The starting design was a nanobody (VHH) modelled against a DUF2442 domain-containing protein from Bacillota. All structures and binding outcomes described here were predicted by computation, and none was measured in an experiment.

Target sequence: MGKITEVILGDDYLVTVRFDNNHSVTINMKKKLHTARFSELRDKQVFNAAKTDGKSVHWPGGISIAISEIMEIVIK

Starting design: EVQLVESGGGLVQPGRSLTLSCAASGFTVEDAFVGWYRQAPGKQRELVAAIMEDIIMQADSVKGRFTISRDNAKNSIYLQMNSLRPEDTALYYCAAKFIGESDPYWGQGTQVTVSS

The predicted pose of the binder on its target:
């Protein structure tokens, strides 16, 4: 099972997470900004404040994505 | 029935490019994590790149050189491989993994050989 070792925030709302198994996941959040769940990420100060607990990416206001489950589905 | 058919492999010189294609049938490619694995002789099969919706996953060793893409109208996925190196030599498999299932579906594989 991989743990998130790095979160890289890109232009145009791209989020890249690196794992300790030499794989990375890139998510384009732009289409999700129109949902109530993710709408506050339009504020770049909020978007750029992302942090990780090793299994998910979290933003202020309780916004999160559990990325490690996707890694287990694809890699396993 | 789910089927995945790879094509586009071959023998190429280092630094050159290849495009692998995978035609899917029996499911819609947008409904699964679809992607490419590779297996070199004596090595374990490893994920190269996979795509679902707005999510792309790839091995760090191919980042910047390989690009996965999906064409929903053709129900196909592609792997553009640039700046090929001898260590990219492997049998490349198309695979589809559905959420909630433990095993992927696999294609037959297409050989890529990078040699002078």
């Amino acid at each position: 099972m991989g743990k998130i070792t790095e979160v890289i925030l890109g232009d145009d709302y791209l989020v890249t997470v690196r794992f300790d198994n030499n794989h990375s996941v890139t998510i384009n959040m732009k289409k999700k900004l129109h949902t109530a769940r993710f709408s506050e990420l339009r504020d770049k100060q909020v978007f750029n404040a992302a942090k990780t607990d090793g299994k998910s990416v979290h933003w202020p206001g309780g916004i999160s994505i559990a990325i490690s489950e996707i890694m287990e589905i694809v890699i396993k | 029935e789910v089927q995945l058919v790879e094509s586009g492999g071959g023998l190429v010189q280092p630094g050159r490019s290849l495009t692998l294609s995978c035609a899917a049938s029996g499911f819609t490619v947008e409904d699964a994590f679809v992607g490419w694995y590779r297996q070199a002789p004596g090595k374990q099969r490893e994920l190269v790149a996979a795509i679902m919706e707005d999510i792309i996953m790839q091995a760090d060793s191919v980042k910047g050189r390989f690009t996965i893409s999906r064409d929903n109208a053709k129900n196909s996925i592609y792997l553009q491989m640039n700046s090929l190196r001898p260590e990219d030599t492997a049998l490349y498999y198309c695979a589809a993994k559905f959420i909630g299932e433990s095993d992927p579906y696999w294609g037959q594989g297409t050989q890529v050989t990078v040699s002078s």

Residues are numbered sequentially along each chain, not by an antibody scheme. The binder's CDR2 lay along a target strand, with binder D54, I56, Q58 and the adjoining framework residue D60 paired backbone to backbone with target N28, T26, S24 and N22, respectively. Binder F33, L47, I55, M57 and K97 covered a hydrophobic patch on the target helix spanning I70 to I75, while binder Y37 hydrogen-bonded to the backbone of target V74. Each mutant was made from and compared with the baseline, the best design up to that point.

The first mutant, K to F at position 97 in CDR3, was predicted to destabilize the complex greatly. The lysine had rested against target I73 and hydrogen-bonded to its backbone, whereas the mutant could not be placed reliably. Phenylalanine has no side-chain donor, so the loss of that polar anchor may have contributed.

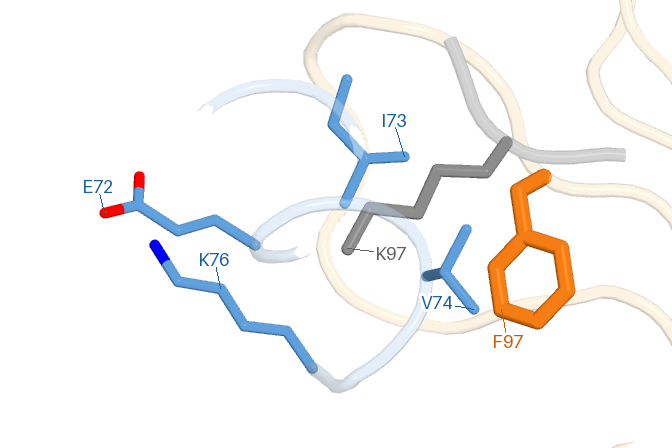
K to F at position 97, with the old side chain in gray, the new one in orange and target E72, I73, V74 and K76 in blue. Throughout, dashed lines are the polar contacts of just the one model drawn; the description keeps to bonds found in a majority of the models.

Substituting I to T at position 56 had an essentially neutral predicted effect, and the baseline was retained. Both residues paired with target T26 through the main chain, an interaction that does not need a hydrophobic side chain.

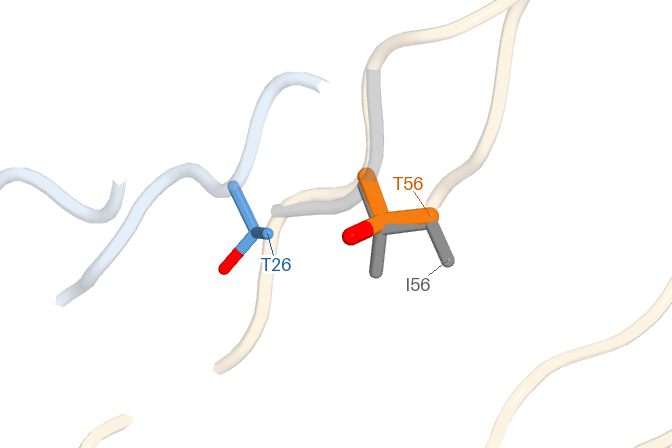
I to T at position 56, beside target T26.

With M to Y at position 57, the design was far inferior by the score. The methionine had sat between H23 and V25 of the target strand and M71, V74 and I75 of the target helix. No dependable binding mode emerged for tyrosine, whose rigid ring and polar hydroxyl probably suited this largely nonpolar groove poorly.

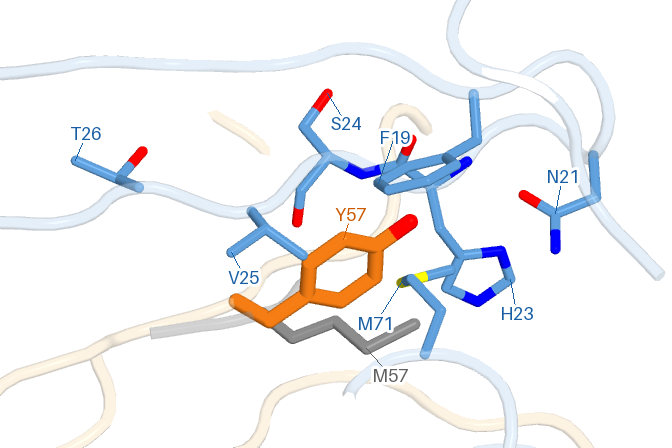
M to Y at position 57, with the mutant laid onto the earlier pose among target residues including H23, S24, V25 and M71.

For A to I at position 59, the predicted effect was strongly negative. Alanine had touched target H23, but with isoleucine the placement of the binder became uncertain. Either the size or the shape of the new side chain could have been responsible.

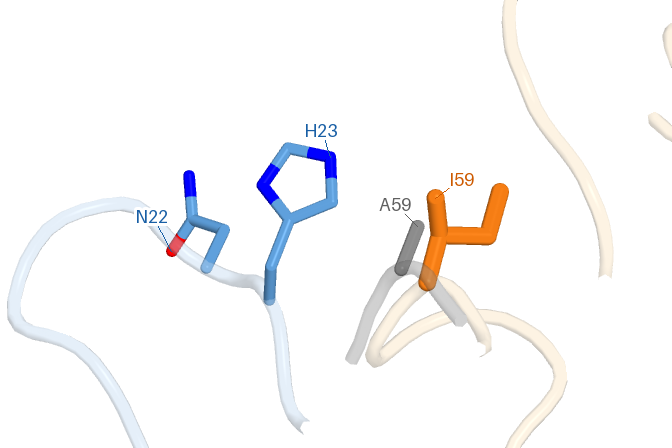
A to I at position 59, near target N22 and H23.

The substitution of D to L at position 54 was predicted to destabilize the complex severely. Besides pairing with and leaning on target N28, the aspartate had formed a salt bridge with target K32. The mutant yielded no trustworthy pose, plausibly because leucine offered nothing to complement the nearby positive charge.

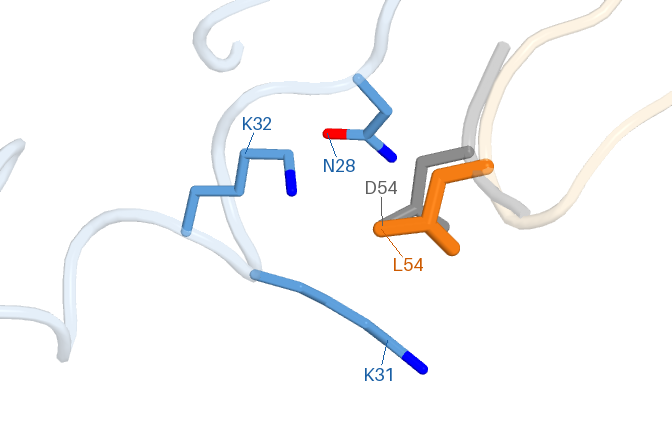
D to L at position 54, with target N28, K31 and K32.

A mutant carrying D to Q at position 54 was inferior by the score. It too lacked a reliable pose in which to follow the contacts with target N28 and K32. Glutamine is polar but neutral, and its smaller penalty relative to leucine suggested that polarity only partly made up for the missing charge.

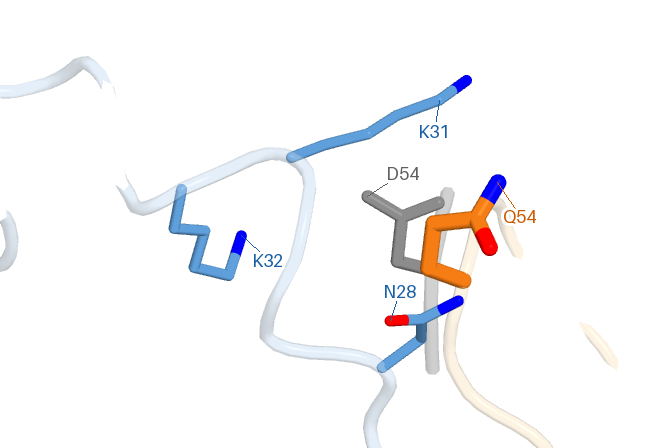
D to Q at position 54, alongside target N28, K31 and K32.

Changing A to L at position 59 had a positive predicted effect, and this mutant became the baseline. Leucine kept the contact with target H23 and reached target N22, while binder D60 gained a hydrogen bond to the backbone of target S24. Since leucine and isoleucine are isomers, their opposite outcomes pointed to shape: leucine branches one carbon farther from the main chain.

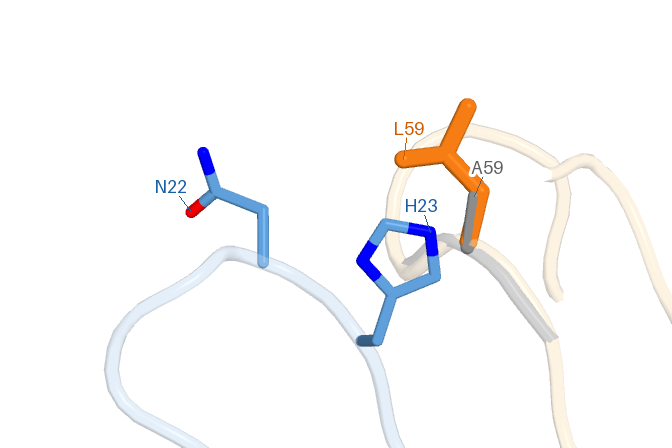
A to L at position 59, next to target N22 and H23.

On this background, D to Y at position 54 was predicted to destabilize the complex. Tyrosine preserved the backbone pairing with target N28 and lay against target I27, N28, K31 and K32, but the salt bridge to K32 was gone. Broader packing apparently did not compensate for the charge, consistent with the other uncharged residues tried here.

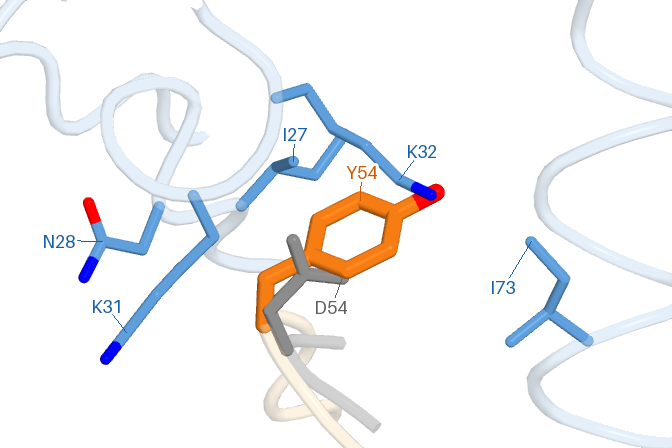
D to Y at position 54, with target I27, N28, K31, K32 and I73.

The mutant with M to I at position 57 was far superior by the score and was carried forward. Isoleucine retained target V25, M71 and V74, gave up H23 and I75, and added I70, while binder L47 picked up the contact with target I75. A compact, less flexible hydrophobic side chain may have fitted between strand and helix more readily than the long methionine.

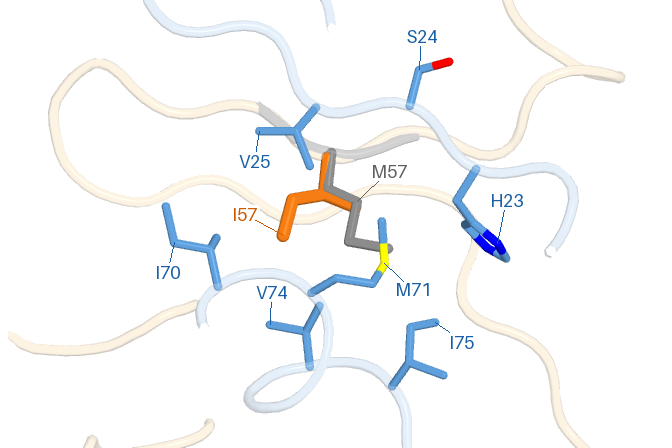
M to I at position 57, among target H23, S24, V25, I70, M71, V74 and I75.

The substitution of I to L at position 56 left the score about the same and was not adopted. The main-chain hydrogen bond with target T26 persisted, as it had with threonine, again suggesting that this position contributed chiefly through its backbone.

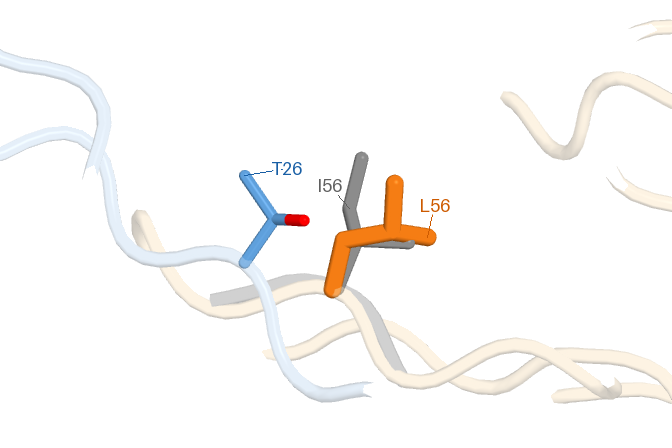
I to L at position 56, beside target T26.

In CDR1, F to V at position 33 had a negative predicted effect. The ring had spanned target I70, I73 and V74, of which valine reached only V74. Binder L47 also lost contact with target V74, and binder K97 with target I73, so the large side chain seemed both to cover the helix and to support the packing around it.

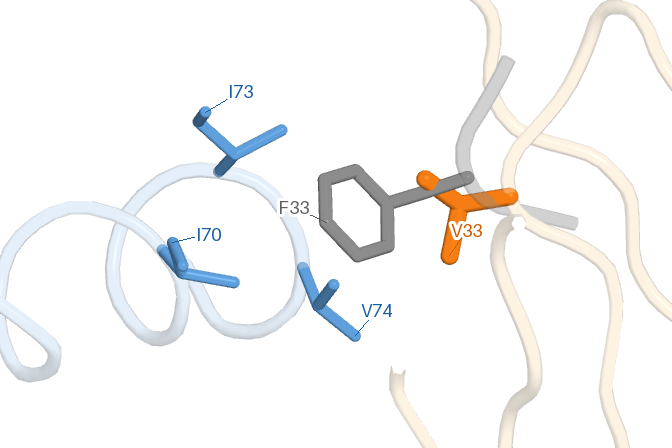
F to V at position 33, facing target I70, I73 and V74.

In CDR3, P to D at position 104 was predicted to stabilize the complex and entered the baseline. Neither residue touched the target consistently, so direct contacts did not explain the result. The hydrogen bond from binder K97 did move from the backbone of target I73 to that of target K76, which may have reflected a change in the loop's flexibility or local charge.

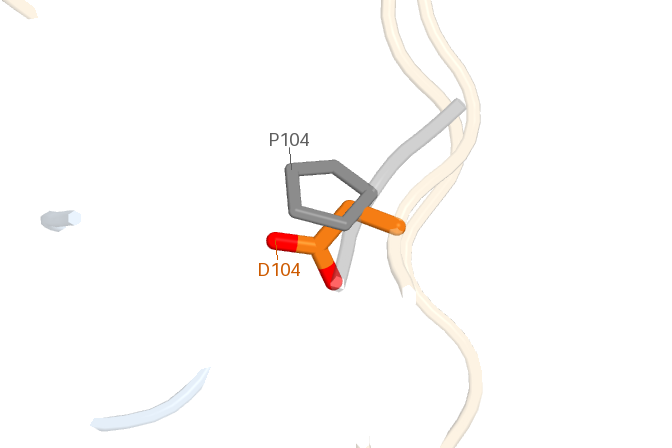
P to D at position 104, with no target residue near enough to be drawn.

The next mutant, L to I at position 59, was far inferior by the score. Leucine had lain against target N22 and H23, whereas isoleucine made no persistent contact. Binder L47 lost its backbone hydrogen bond to target H23 and its packing with target V74 and I75, although binder Y37 came to rest on V74. Branching next to the backbone appeared to disturb the seating of the neighbouring framework.

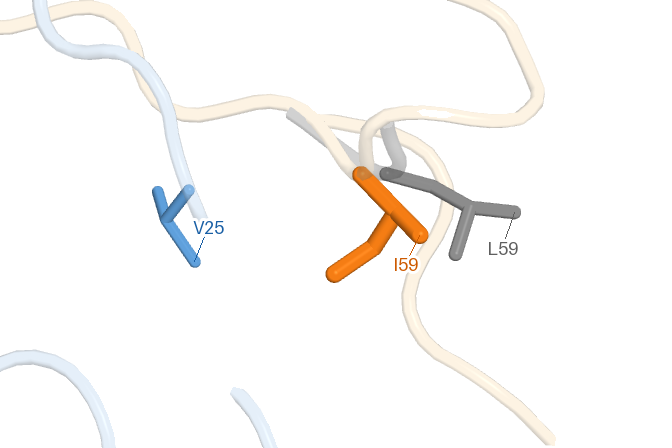
L to I at position 59, with the old binder laid onto the new pose and target V25 drawn.

For L to V at position 59, the predicted effect was large and negative. Valine likewise failed to hold target N22 and H23. Binder Y37 again gained packing with target V74, but binder L47 lost its hydrogen bond to target H23 and its packing with H23 and I75. Valine and isoleucine both branch at the beta carbon, which strengthened the inference that this shape was unsuitable here.

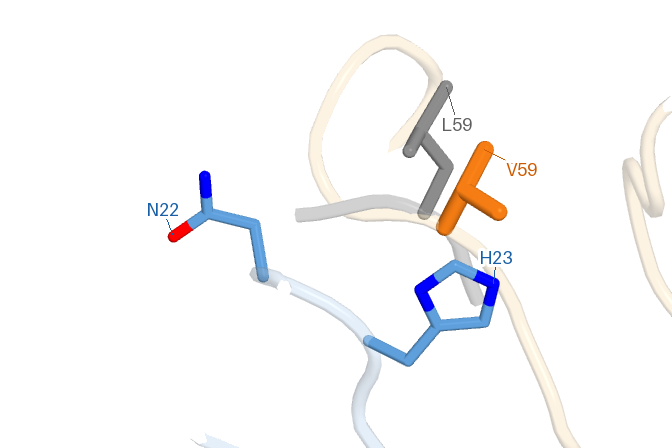
L to V at position 59, near target N22 and H23.

Introducing I to P at position 57 was predicted neither to stabilize nor to destabilize the complex appreciably, so isoleucine stayed. Proline kept target V25 and V74 but not I70 or M71, and binder I99 replaced binder F33 against target I73. Its tolerance suggested that a compact nonpolar residue mattered more here than extensive contact.

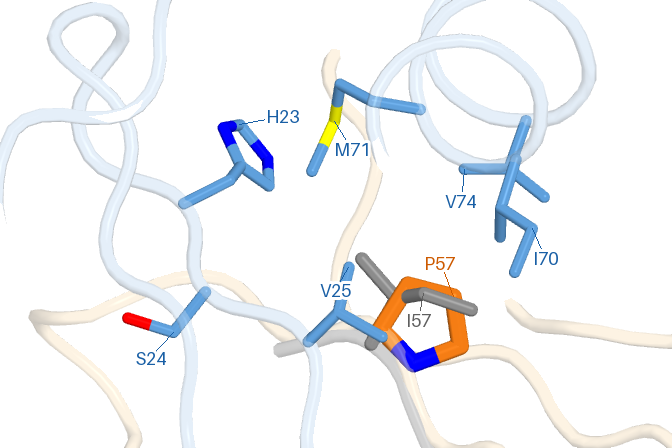
I to P at position 57, among target H23, S24, V25, I70, M71 and V74.

With K to R at position 97, the mutant was inferior by the score. Lysine had contacted target I73 and hydrogen-bonded to the backbone of target K76. Arginine bonded to the I73 backbone instead and spread over target I73, V74 and K76, bringing its positive charge close to that of K76. This repulsion may have outweighed both the added packing and a new salt bridge between binder D104 and target K76.

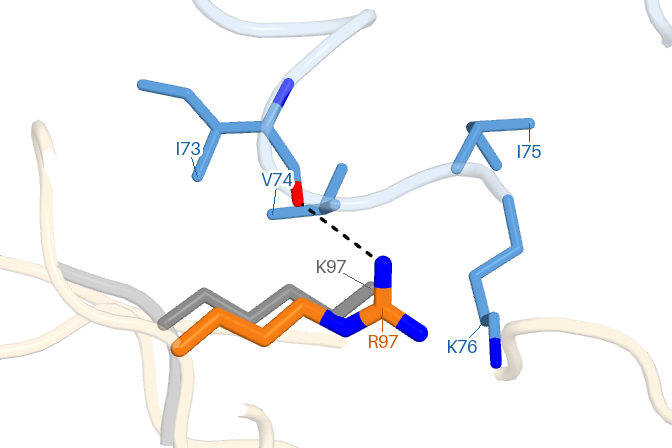
K to R at position 97, with target I73, V74, I75 and K76.

The substitution of E to D at position 53 had little predicted effect and was not kept. Glutamate had only grazed target K32, whereas aspartate formed a salt bridge with it. The cost of stripping water from the charged groups may have cancelled the benefit of pairing them.

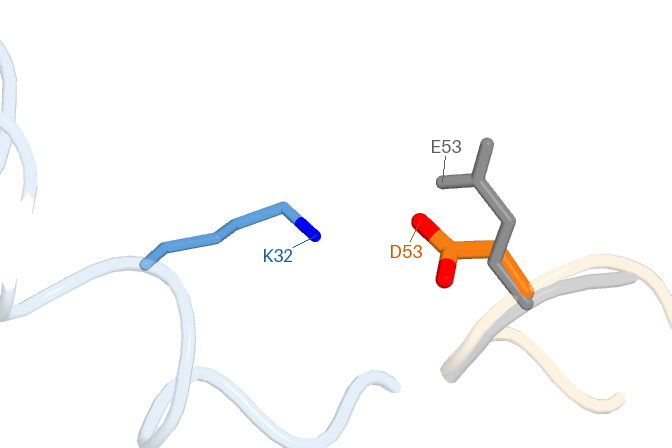
E to D at position 53, beside target K32.

The best design overall combined A to L at position 59, M to I at position 57 and P to D at position 104. It was far superior to the starting design by the score, and its interface was predicted with confidence.

Final design: EVQLVESGGGLVQPGRSLTLSCAASGFTVEDAFVGWYRQAPGKQRELVAAIMEDIIIQLDSVKGRFTISRDNAKNSIYLQMNSLRPEDTALYYCAAKFIGESDDYWGQGTQVTVSS

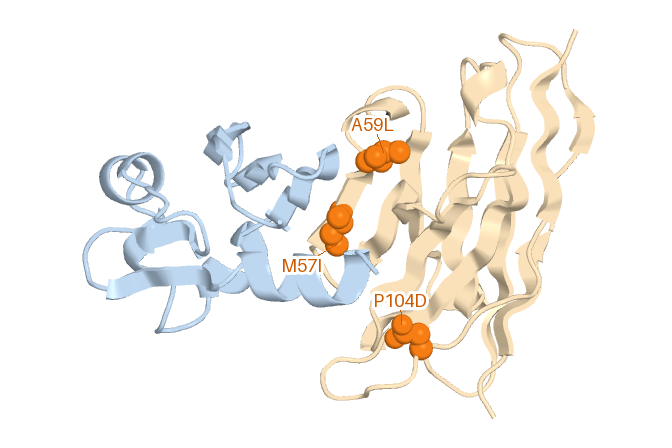
The whole final complex, with the target in pale blue, the binder in pale orange and the side chains that differ from the start as orange spheres.

Taken together, the predictions favored a binder that paired its backbone with the target strand from N22 to N28 and covered the adjacent helix with nonpolar side chains. On the binder, they preferred a large ring to valine at position 33, a compact hydrophobic residue at 57, and leucine at 59. Binder Y37, L47, I55, Q58 and D60 also carried the modelled interface but were not varied, while positions 53 and 56 tolerated the substitutions tried.

Among the binder's charged residues, the predictions favored aspartate at 54, within reach of target K31 and K32 (K31 was its partner in the final model), lysine at 97 to hydrogen-bond to the target backbone, and aspartate over proline at 104, apparently for an indirect reason. They disfavored removing the charge at 54, placing tyrosine at 57, using beta-branched residues at 59, and exchanging the lysine at 97 for phenylalanine or arginine.